# Designing an antibody against Moraxella 4a-hydroxytetrahydrobiopterin dehydratase

The target was 4a-hydroxytetrahydrobiopterin dehydratase from Moraxella: MSSLTADQVALQLDTLPNWQQDGNSLIKTYQFADFATAMAFIMRVAFYAESLEHYPTWENYFNTVKVRIGDAKQGAVQSRDVQLAKRMESAAAGFTAQ

The starting antibody Fv, numbered sequentially along each chain: VH: QVQLQESGPGLVKPSETLSLTCTVSGFIIEESKWHWVRQAPGKGLEWLGVILTSGYAYYNTPFTSRLTISVDTSKNQFSLKLSSVTAADTAVYYCARSLNMALEHWGQGTLVTVSS VL: EIVLTQSPDFQSVTPKEKVTITCRASQSVLIFLHWYQQKPDQSPKLLIKHISQLLSGIPSRFSGSGSGTDFTLTINSLEAEDAATYYCQQTFSLPRTFGQGTKLEIK

This is the structural model for those sequences.
């Protein structure tokens, strides 16, 4: 488990569009063309999350998926939080219309 | 509209410190990530490091002991110092900007020759 | 450190031909692979980010494809102005690394 400082997180976020640090977690809201596409994104991420044994907290309404990565009790963003965020970006690229 | 311009001495003696400044115009430096990249004559691109507006810098592994990147947001400038240079450090040096992605804006580059 | 290996190192090409340049990563970089063009005596210019997203002002004859470890830059109908050296770059991990470059020359 590798804890990251705020500056290290900021450097990692250089490649993670619209991701933000909120306290000790990483957050992003995704929007897709429709509900079916949002669900496809969620299912693709589920495979990545299971492979990493690291899981997001998220909500879906219609085409919108709000994501939080990182345990509420953790003392810092972890390197594996960034790794899951990178996989989410890869998954989103396959389903993002524009 | 974003413009970056490298400046500094074109000739540096071996064992001395290479010092360059990148001047940024067209926006406020505070929200970007700033990179140095170099290219030896006839060779490919080599990424040197990056600095955040906070002053936090990350350097490519071969340069961690010799390279310092710094930023001065009041002057819209960031700079590079490379100590103990040799002929192998002869290159064109570029400054470049990223915001969320790859290197979207590049300076014109400045040739620095390391020679006696 | 992630090594990017481009192929070919050099290619002499005729205008109007289709040109393909490859980039292979030593480990997966997911979608974090970008392409640059550098004309003689000029700074590099970003052409494509995230595998296939063309930057504004880049001609549609340029396209990118691939995933994971294997990536391709394609020029569908080469123009004389496309004579340049092309580099791939990964931003998946630090340090950021470039491929060694592919030089295209016009016959």
């Amino acid at each position: 488990m590798s804890s990251l400082t705020a500056d290290q997180v900021a450097l990692q976020l250089d490649t993670l569009p619209n991701w933000q640090q909120d306290g000790n977690s990483l957050i992003k809201t995704y929007q897709f063309a429709d509900f079916a596409t949002a669900m496809a994104f969620i299912m693709r991420v589920a495979f990545y999350a299971e492979s990493l044994e690291h899981y997001p907290t998220w909500e879906n309404y219609f085409n919108t998926v709000k994501v939080r990565i990182g345990d509420a009790k953790q003392g810092a963003v972890q390197s594996r939080d960034v790794q899951l965020a990178k996989r989410m970006e890869s998954a989103a690229a396959g389903f993002t219309a524009q | 509209q974003v413009q970056l311009q490298e400046s500094g001495p074109g000739l540096v003696k071996p064992s001395e410190t290479l010092s360059l400044t990148c001047t940024v115009s067209g926006f406020i430096i505070e929200e970007s990530k700033w990179h140095w990249v170099r290219q030896a004559p006839g060779k490919g691109l080599e990424w040197l490091g990056v600095i955040l507006t906070s002053g936090y810098a990350y350097y490519n592994t071969p340069f961690t002991s010799r390279l310092t990147i710094s930023v001065d947001t009041s002057k819209n400038q960031f700079s590079l110092k490379l100590s103990s240079v040799t002929a192998a450090d002869t290159a064109v040096y570029y400054c470049a900007r990223s915001l969320n992605m790859a290197l979207e804006h590049w300076g014109q580059g400045t040739l620095v020759t390391v020679s006696s | 450190e992630i090594v990017l290996t481009q192929s070919p190192d050099f290619q002499s090409v005729t205008p109007k031909e289709k040109v393909t340049i490859t980039c292979r990563a030593s480990q997966s970089v997911l979608i974090f692979l970008h392409w640059y063009q550098q004309k003689p005596d000029q700074s590099p210019k970003l052409l494509i980010k995230h595998i296939s997203q063309l930057l504004s002002g880049i001609p549609s004859r340029f396209s990118g494809s691939g995933s994971g470890t294997d990536f391709t830059l394609t020029i569908n109908s080469l123009e004389a102005e496309d004579a340049a050296t092309y580099y791939c770059q990964q931003t998946f991990s630090l340090p950021r690394t470039f491929g060694q470059g592919t030089k295209l020359e016009i016959k």

Every structure and outcome here was computed, not measured in an assay.

## 1. VH Lys33Phe / VL Arg96Tyr

Both original residues met target Asp14: VH Lys33 in CDR-H1 lay against it, and VL Arg96 in CDR-L3 formed a salt bridge. The mutant's affinity was estimated to be far higher than the starting design's, making it the current lead.

VH Phe33 spread across target Ala10, Leu11 and Asp14, VL Tyr96 only grazed the surface, and the VH Asn100 backbone gained a hydrogen bond to Asp14. Nonpolar packing and the new bond may have outweighed the lost salt bridge, though neither replacement was tested alone.

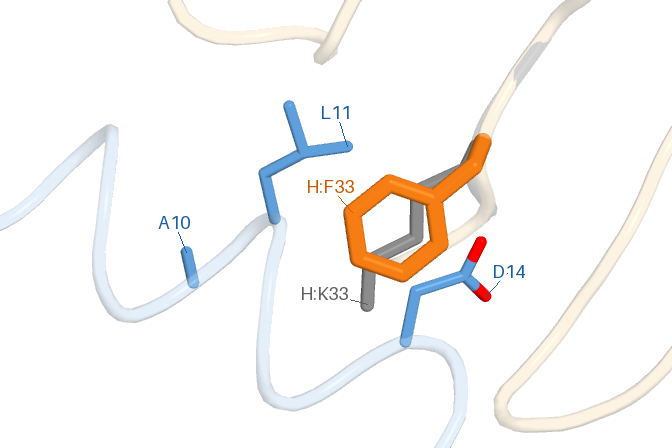
VH Lys33Phe beside target Ala10, Leu11 and Asp14, with the old side chain gray, the new one orange and target residues blue. Dashes in these pictures mark polar contacts in a single prediction; the description keeps to bonds found in a majority of the models.

## 2. VH Tyr56Ser / VL Phe92Leu

VH Tyr56 in CDR-H2 rested on target Asp7, while VL Phe92 in CDR-L3 held target Lys86 through packing and a backbone hydrogen bond. Predicted affinity fell sharply. No reliable binding arrangement emerged, so the loss of either aromatic ring could have been responsible.

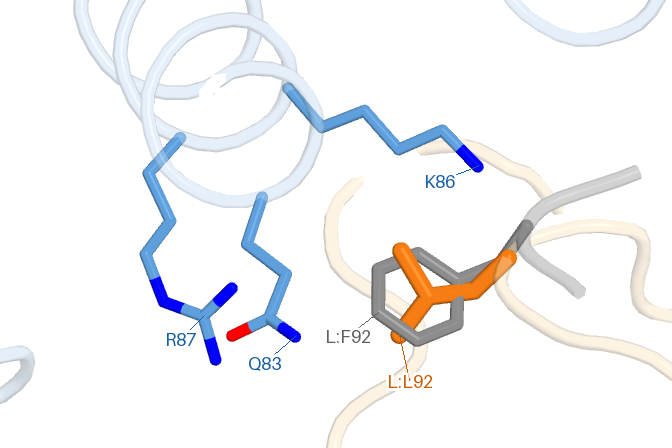
VL Phe92Leu with target Gln83, Lys86 and Arg87.

## 3. VH Phe33Ala / VH Ser54Thr

VH Phe33 covered target Ala10, Leu11 and Asp14, and VH Ser54 in CDR-H2 hydrogen-bonded to target Asp7. The pair was predicted to weaken binding greatly. The antibody's placement was uncertain, but alanine was probably too small to cover the same patch.

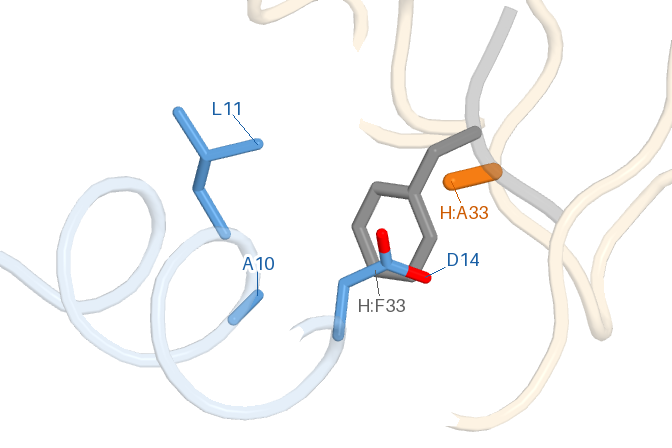
VH Phe33Ala with target Ala10, Leu11 and Asp14.

## 4. VH Ser54Thr / VH Leu99Asn / VH Ala102Pro

VH Ser54 bonded to target Asp7. In CDR-H3, VH Leu99 brushed target Asp14 and VH Ala102 had no lasting contact. Affinity was estimated to exceed the current lead's, and all three replacements were carried forward.

VH Thr54 kept the hydrogen bond and added packing against Asp7. VL His50 and VL Thr91 picked up target Pro17 and Thr15 respectively, while VL Phe32 left Thr15. The added packing or a reshaped CDR-H3 may have helped. Threonine's success here also pointed to VH Phe33Ala as the previous mutant's problem.

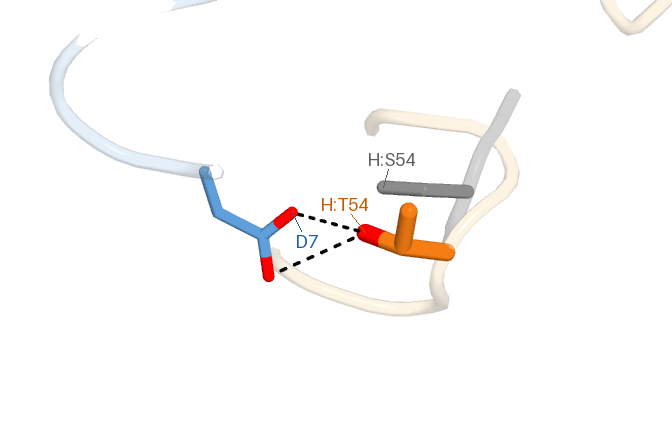
VH Ser54Thr with target Asp7.

## 5. VH Thr54Asn / VL Leu30Arg

VH Thr54 engaged target Asp7, and VL Leu30 in CDR-L1 lay across target Lys86, Arg87 and Ser90. The affinity prediction dropped steeply, with no dependable model of the complex. Arginine beside two positively charged target residues may have been repelled, although the asparagine could also have hurt.

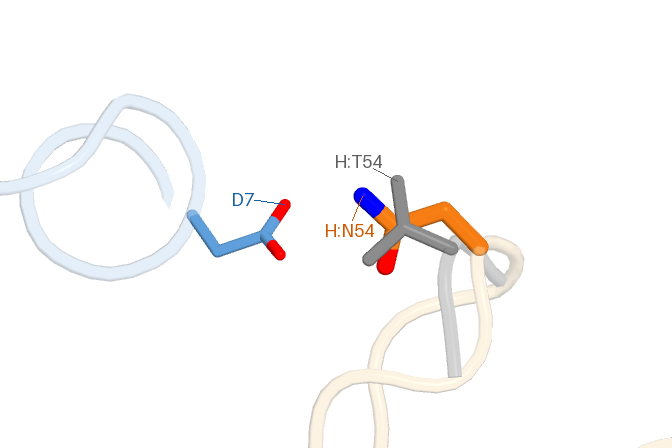
VH Thr54Asn near target Asp7, laid onto the earlier design's pose.

## 6. VH Tyr56Ser / VL Ile31Leu

VH Tyr56 leaned on target Asp7, and VL Ile31 in CDR-L1 touched target Glu89, Ser90 and Ala93 along a helix. Together the replacements weakened modelled binding considerably.

VH Ser56 still touched Asp7 and even hydrogen-bonded to it, but VL Leu31 missed Ala93 and VL His50 lost target Pro17. The new bond apparently could not make up for losing the ring, isoleucine's shape, or both.

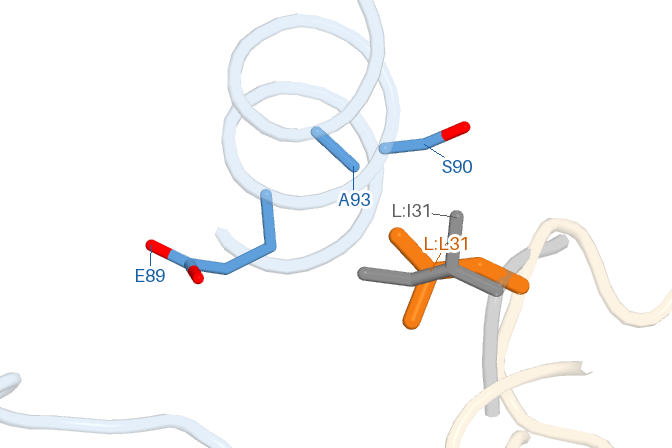
VL Ile31Leu with target Glu89, Ser90 and Ala93.

## 7. VH Ser98Gly / VL Leu94Tyr / VL Tyr96Asn

VH Ser98 in CDR-H3 hydrogen-bonded to target Asp14, while VL Leu94 and VL Tyr96 in CDR-L3 met target Leu11 and Thr15 respectively. Estimated affinity was far below the current lead's. The complex could not be modelled confidently. Glycine lacks serine's hydroxyl, but with three contacts on one helix altered together, the cause stayed open.

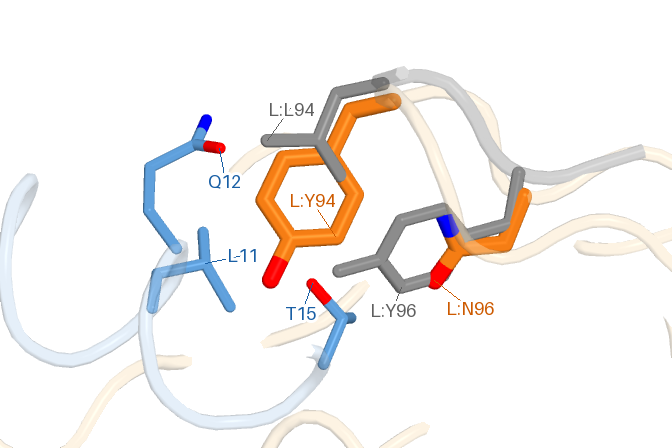
VL Leu94Tyr / VL Tyr96Asn near target Leu11, Gln12 and Thr15, laid onto the earlier design's pose.

## 8. VH Val50Trp / VL Ile31Lys

VH Val50 in CDR-H2 sat against target Leu11, and VL Ile31 against target Glu89, Ser90 and Ala93. Computed affinity went far down, and no convincing placement was found. Tryptophan may have crowded Leu11, or flexible, charged lysine may have been a poor substitute for compact isoleucine.

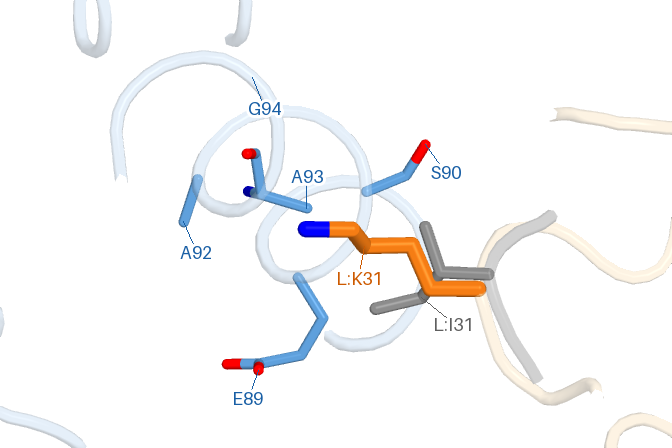
VL Ile31Lys near target Glu89, Ser90 and Ala93, laid onto the earlier design's pose.

## 9. VH Glu31Ser / VH Thr54Ser

VH Glu31 in CDR-H1 had no persistent contact, whereas VH Thr54 both touched and hydrogen-bonded to target Asp7. The pair had essentially no predicted effect on binding and was not kept.

VH Ser54 retained the bond without the packing. Threonine's extra methyl therefore seemed to matter little, suggesting that the fourth mutant owed more to its CDR-H3 replacements.

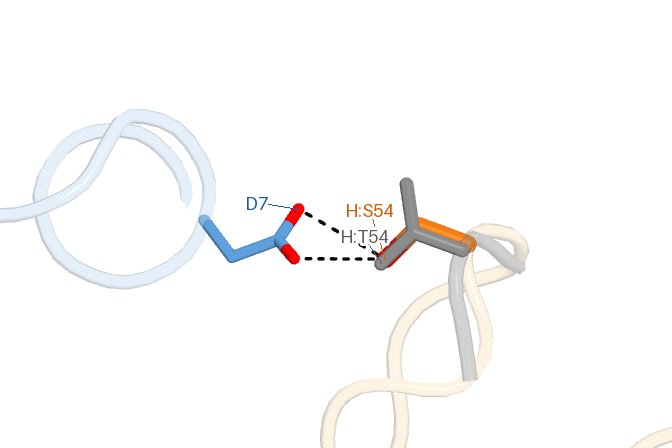
VH Thr54Ser with target Asp7.

## 10. VH Val50Leu / VH Asn99Ser / VL Leu94Lys

VH Val50 and VL Leu94 both pressed on target Leu11, while VH Asn99 skimmed target Asp14. This mutant's affinity was estimated to be much lower than the current lead's. Its geometry was unresolved. A charge beside nonpolar Leu11 was a plausible cause, as was extra bulk at VH position 50.

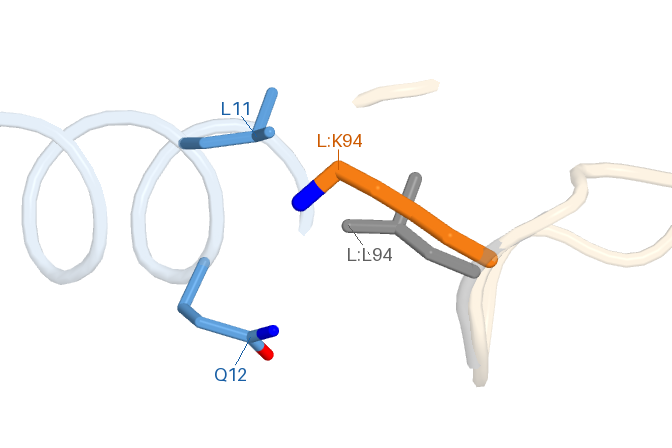
VL Leu94Lys near target Leu11 and Gln12, laid onto the earlier design's pose.

## 11. VH His35Arg / VH Tyr56Thr / VL Leu30Thr

VH His35 in CDR-H1 just reached target Asp14, VH Tyr56 met target Asp7, and VL Leu30 spanned target Lys86, Arg87 and Ser90. Predicted affinity plunged, leaving no trustworthy structure. The smaller threonines may have given up packing, or the arginine may not have fitted.

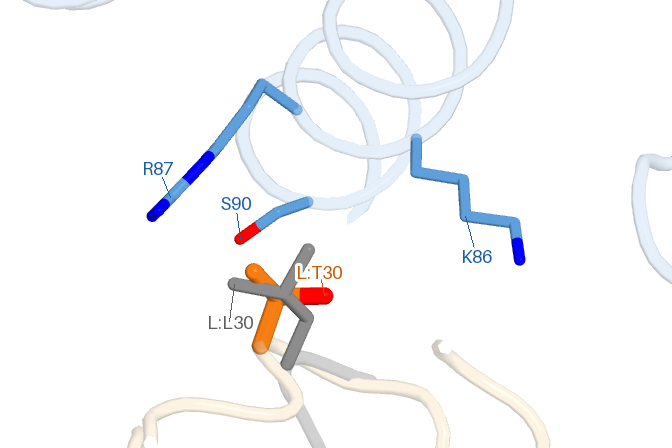
VL Leu30Thr with target Lys86, Arg87 and Ser90.

## 12. VH Ser98Arg / VL Leu30Ile

VH Ser98 hydrogen-bonded to target Asp14, and VL Leu30 covered target Lys86, Arg87 and Ser90. These replacements were predicted to weaken binding severely.

VH Arg98 made a salt bridge to Asp14, bonded to its backbone and touched target Thr15. However, the backbones of VH Asn100 and VH Met101 lost their bonds to Asp14, and VL Ile30 missed Lys86. The long arginine may have displaced its own loop, and the salt bridge did not rescue the pair.

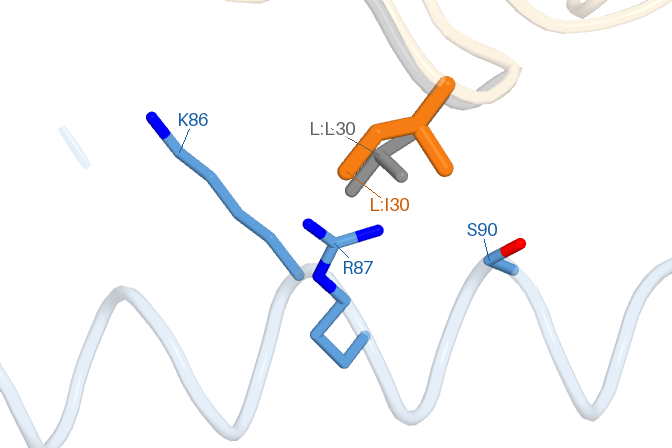
VL Leu30Ile with target Lys86, Arg87 and Ser90.

## 13. VH Met101Thr / VL Ser52Thr

VH Met101 in CDR-H3 shared a backbone-to-backbone hydrogen bond with target Asp14, while VL Ser52 in CDR-L2 made no regular contact. Estimated affinity was close to that of the current lead, which stayed in place. VH Thr101 only grazed Asp14, so methionine and that particular bond appeared dispensable.

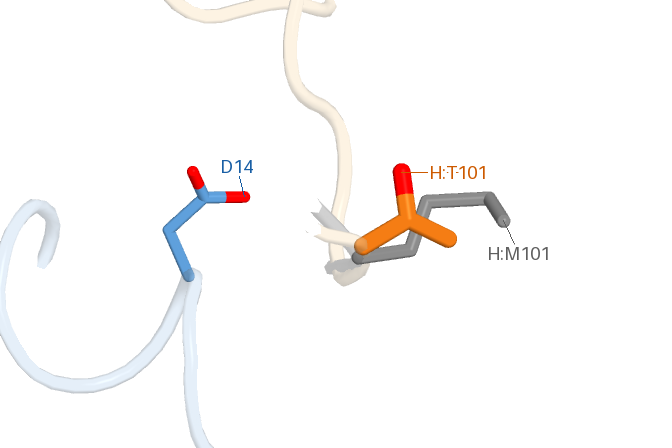
VH Met101Thr with target Asp14.

## 14. VH Tyr56His

VH Tyr56 lay against target Asp7. With this single replacement, predicted affinity fell a long way. Histidine scarcely reached Asp7, suggesting that a smaller, more polar ring could not supply tyrosine's packing. Losing this tyrosine may likewise have hurt the earlier mutants that replaced it.

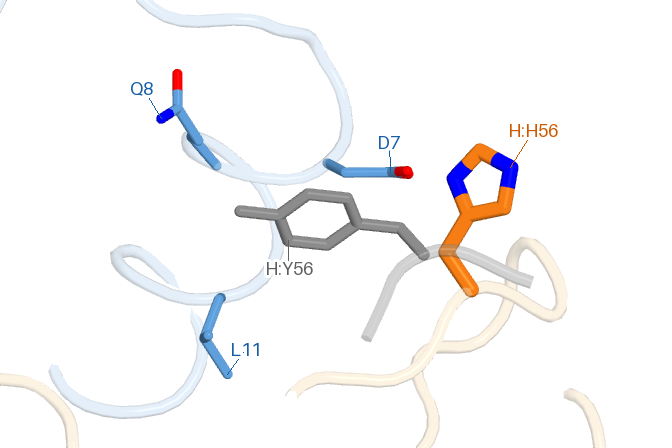
VH Tyr56His with target Asp7, Gln8 and Leu11.

## 15. VH Tyr56Asn / VH Met101Phe

VH Tyr56 contacted target Asp7, and the VH Met101 backbone bonded to target Asp14. The combination greatly weakened computed binding.

VH Asn56 touched and hydrogen-bonded to Asp7, while VH Phe101 lost the backbone bond and settled against target Thr15. As with serine, a polar contact at VH position 56 seemed no substitute for tyrosine's broad surface, though phenylalanine may have shared the blame.

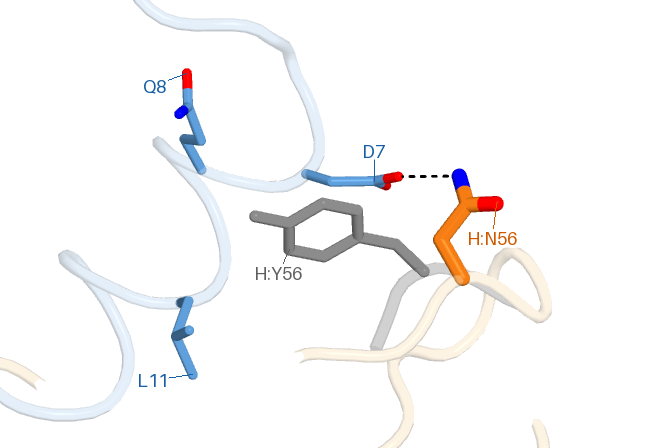
VH Tyr56Asn with target Asp7, Gln8 and Leu11.

## 16. VH Leu103Ala

VH Leu103 in CDR-H3 had no stable contact with the target. The mutant's affinity was estimated to be higher, and it became the current lead.

Alanine made no steady contact either, but VH Met101 gained packing against target Asp14 and Thr15, while VL His50 and VL Thr91 lost target Pro17 and Thr15. The benefit was probably indirect, perhaps from letting CDR-H3 settle differently.

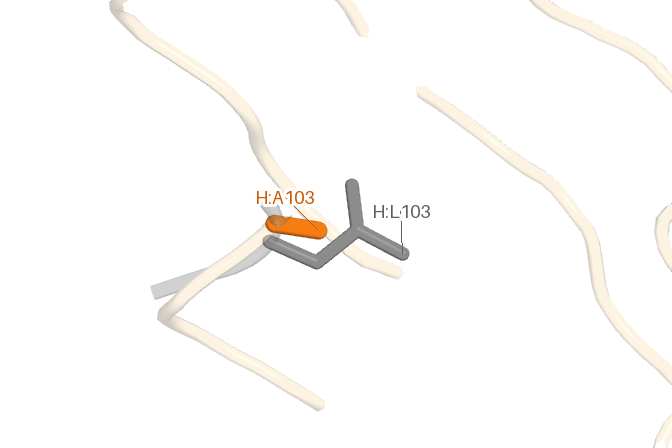
VH Leu103Ala, with no target residue close enough to draw.

## 17. VH Tyr56Met / VH Ser98Leu

VH Tyr56 now rested on target Asp7 and Gln8, and VH Ser98 still bonded to target Asp14. Predicted affinity dropped heavily, so neither replacement was kept.

Both new side chains made only glancing contact. The VH Asn100 and VH Met101 backbones lost their bonds to Asp14, although Asn100 found another to that residue's backbone. Lost tyrosine packing and a crowded CDR-H3 were both plausible causes.

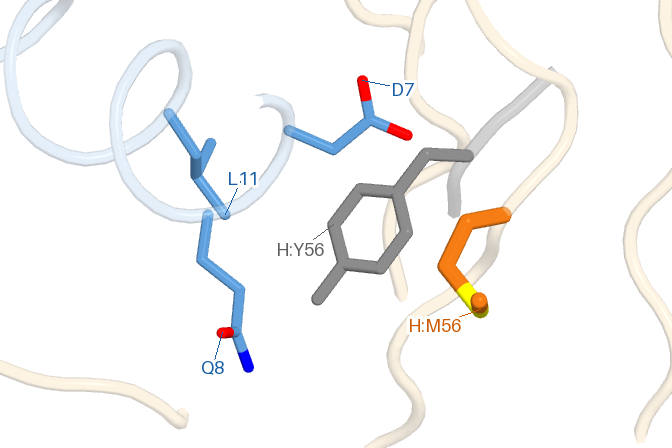
VH Tyr56Met with target Asp7, Gln8 and Leu11.

## What this target wants from a binder

The best design was mutant 16, with predicted binding far better than the start. It carried VH Lys33Phe / Ser54Thr / Leu99Asn / Ala102Pro / Leu103Ala and VL Arg96Tyr.

Its sequence: VH: QVQLQESGPGLVKPSETLSLTCTVSGFIIEESFWHWVRQAPGKGLEWLGVILTTGYAYYNTPFTSRLTISVDTSKNQFSLKLSSVTAADTAVYYCARSNNMPAEHWGQGTLVTVSS VL: EIVLTQSPDFQSVTPKEKVTITCRASQSVLIFLHWYQQKPDQSPKLLIKHISQLLSGIPSRFSGSGSGTDFTLTINSLEAEDAATYYCQQTFSLPYTFGQGTKLEIK

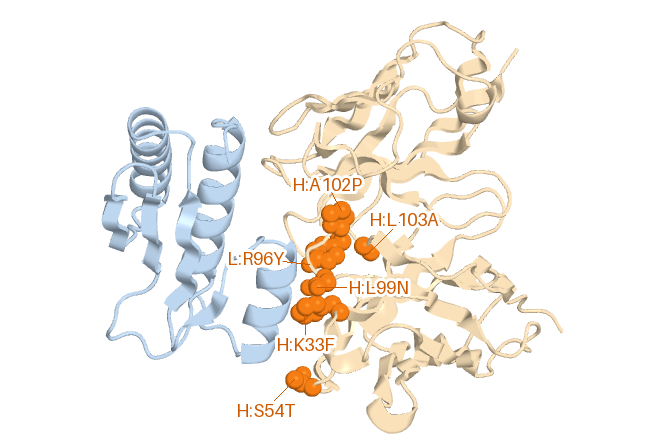
The final complex, with the target pale blue, the binder pale orange and side chains that differ from the start as orange spheres.

The predictions favored nonpolar and aromatic side chains around target Leu11: VH Phe33, Val50, Leu52 and Tyr58, plus VL Leu94, with VL Tyr96 on nearby target Thr15. At target Asp7, they favored VH Tyr56 and a small hydroxyl side chain at VH position 54. Target Asp14 was best served by hydrogen bonds from small VH Ser98 and the CDR-H3 backbone, with alanine preferred over leucine at VH position 103. Along the target helix from Lys86 to Ala93, the favored surface was hydrophobic: VL Leu30, Ile31, Phe32 and Phe92.

The clearest thing to avoid was replacing VH Tyr56. With less certainty, since these replacements came in combinations, the predictions also disfavored shrinking VH Phe33, enlarging VH Val50 or Ser98, and putting positive charge at VL positions 30, 31 or 94. Both designs modelled with a salt bridge to target Asp14 fared far worse than a close relative without one.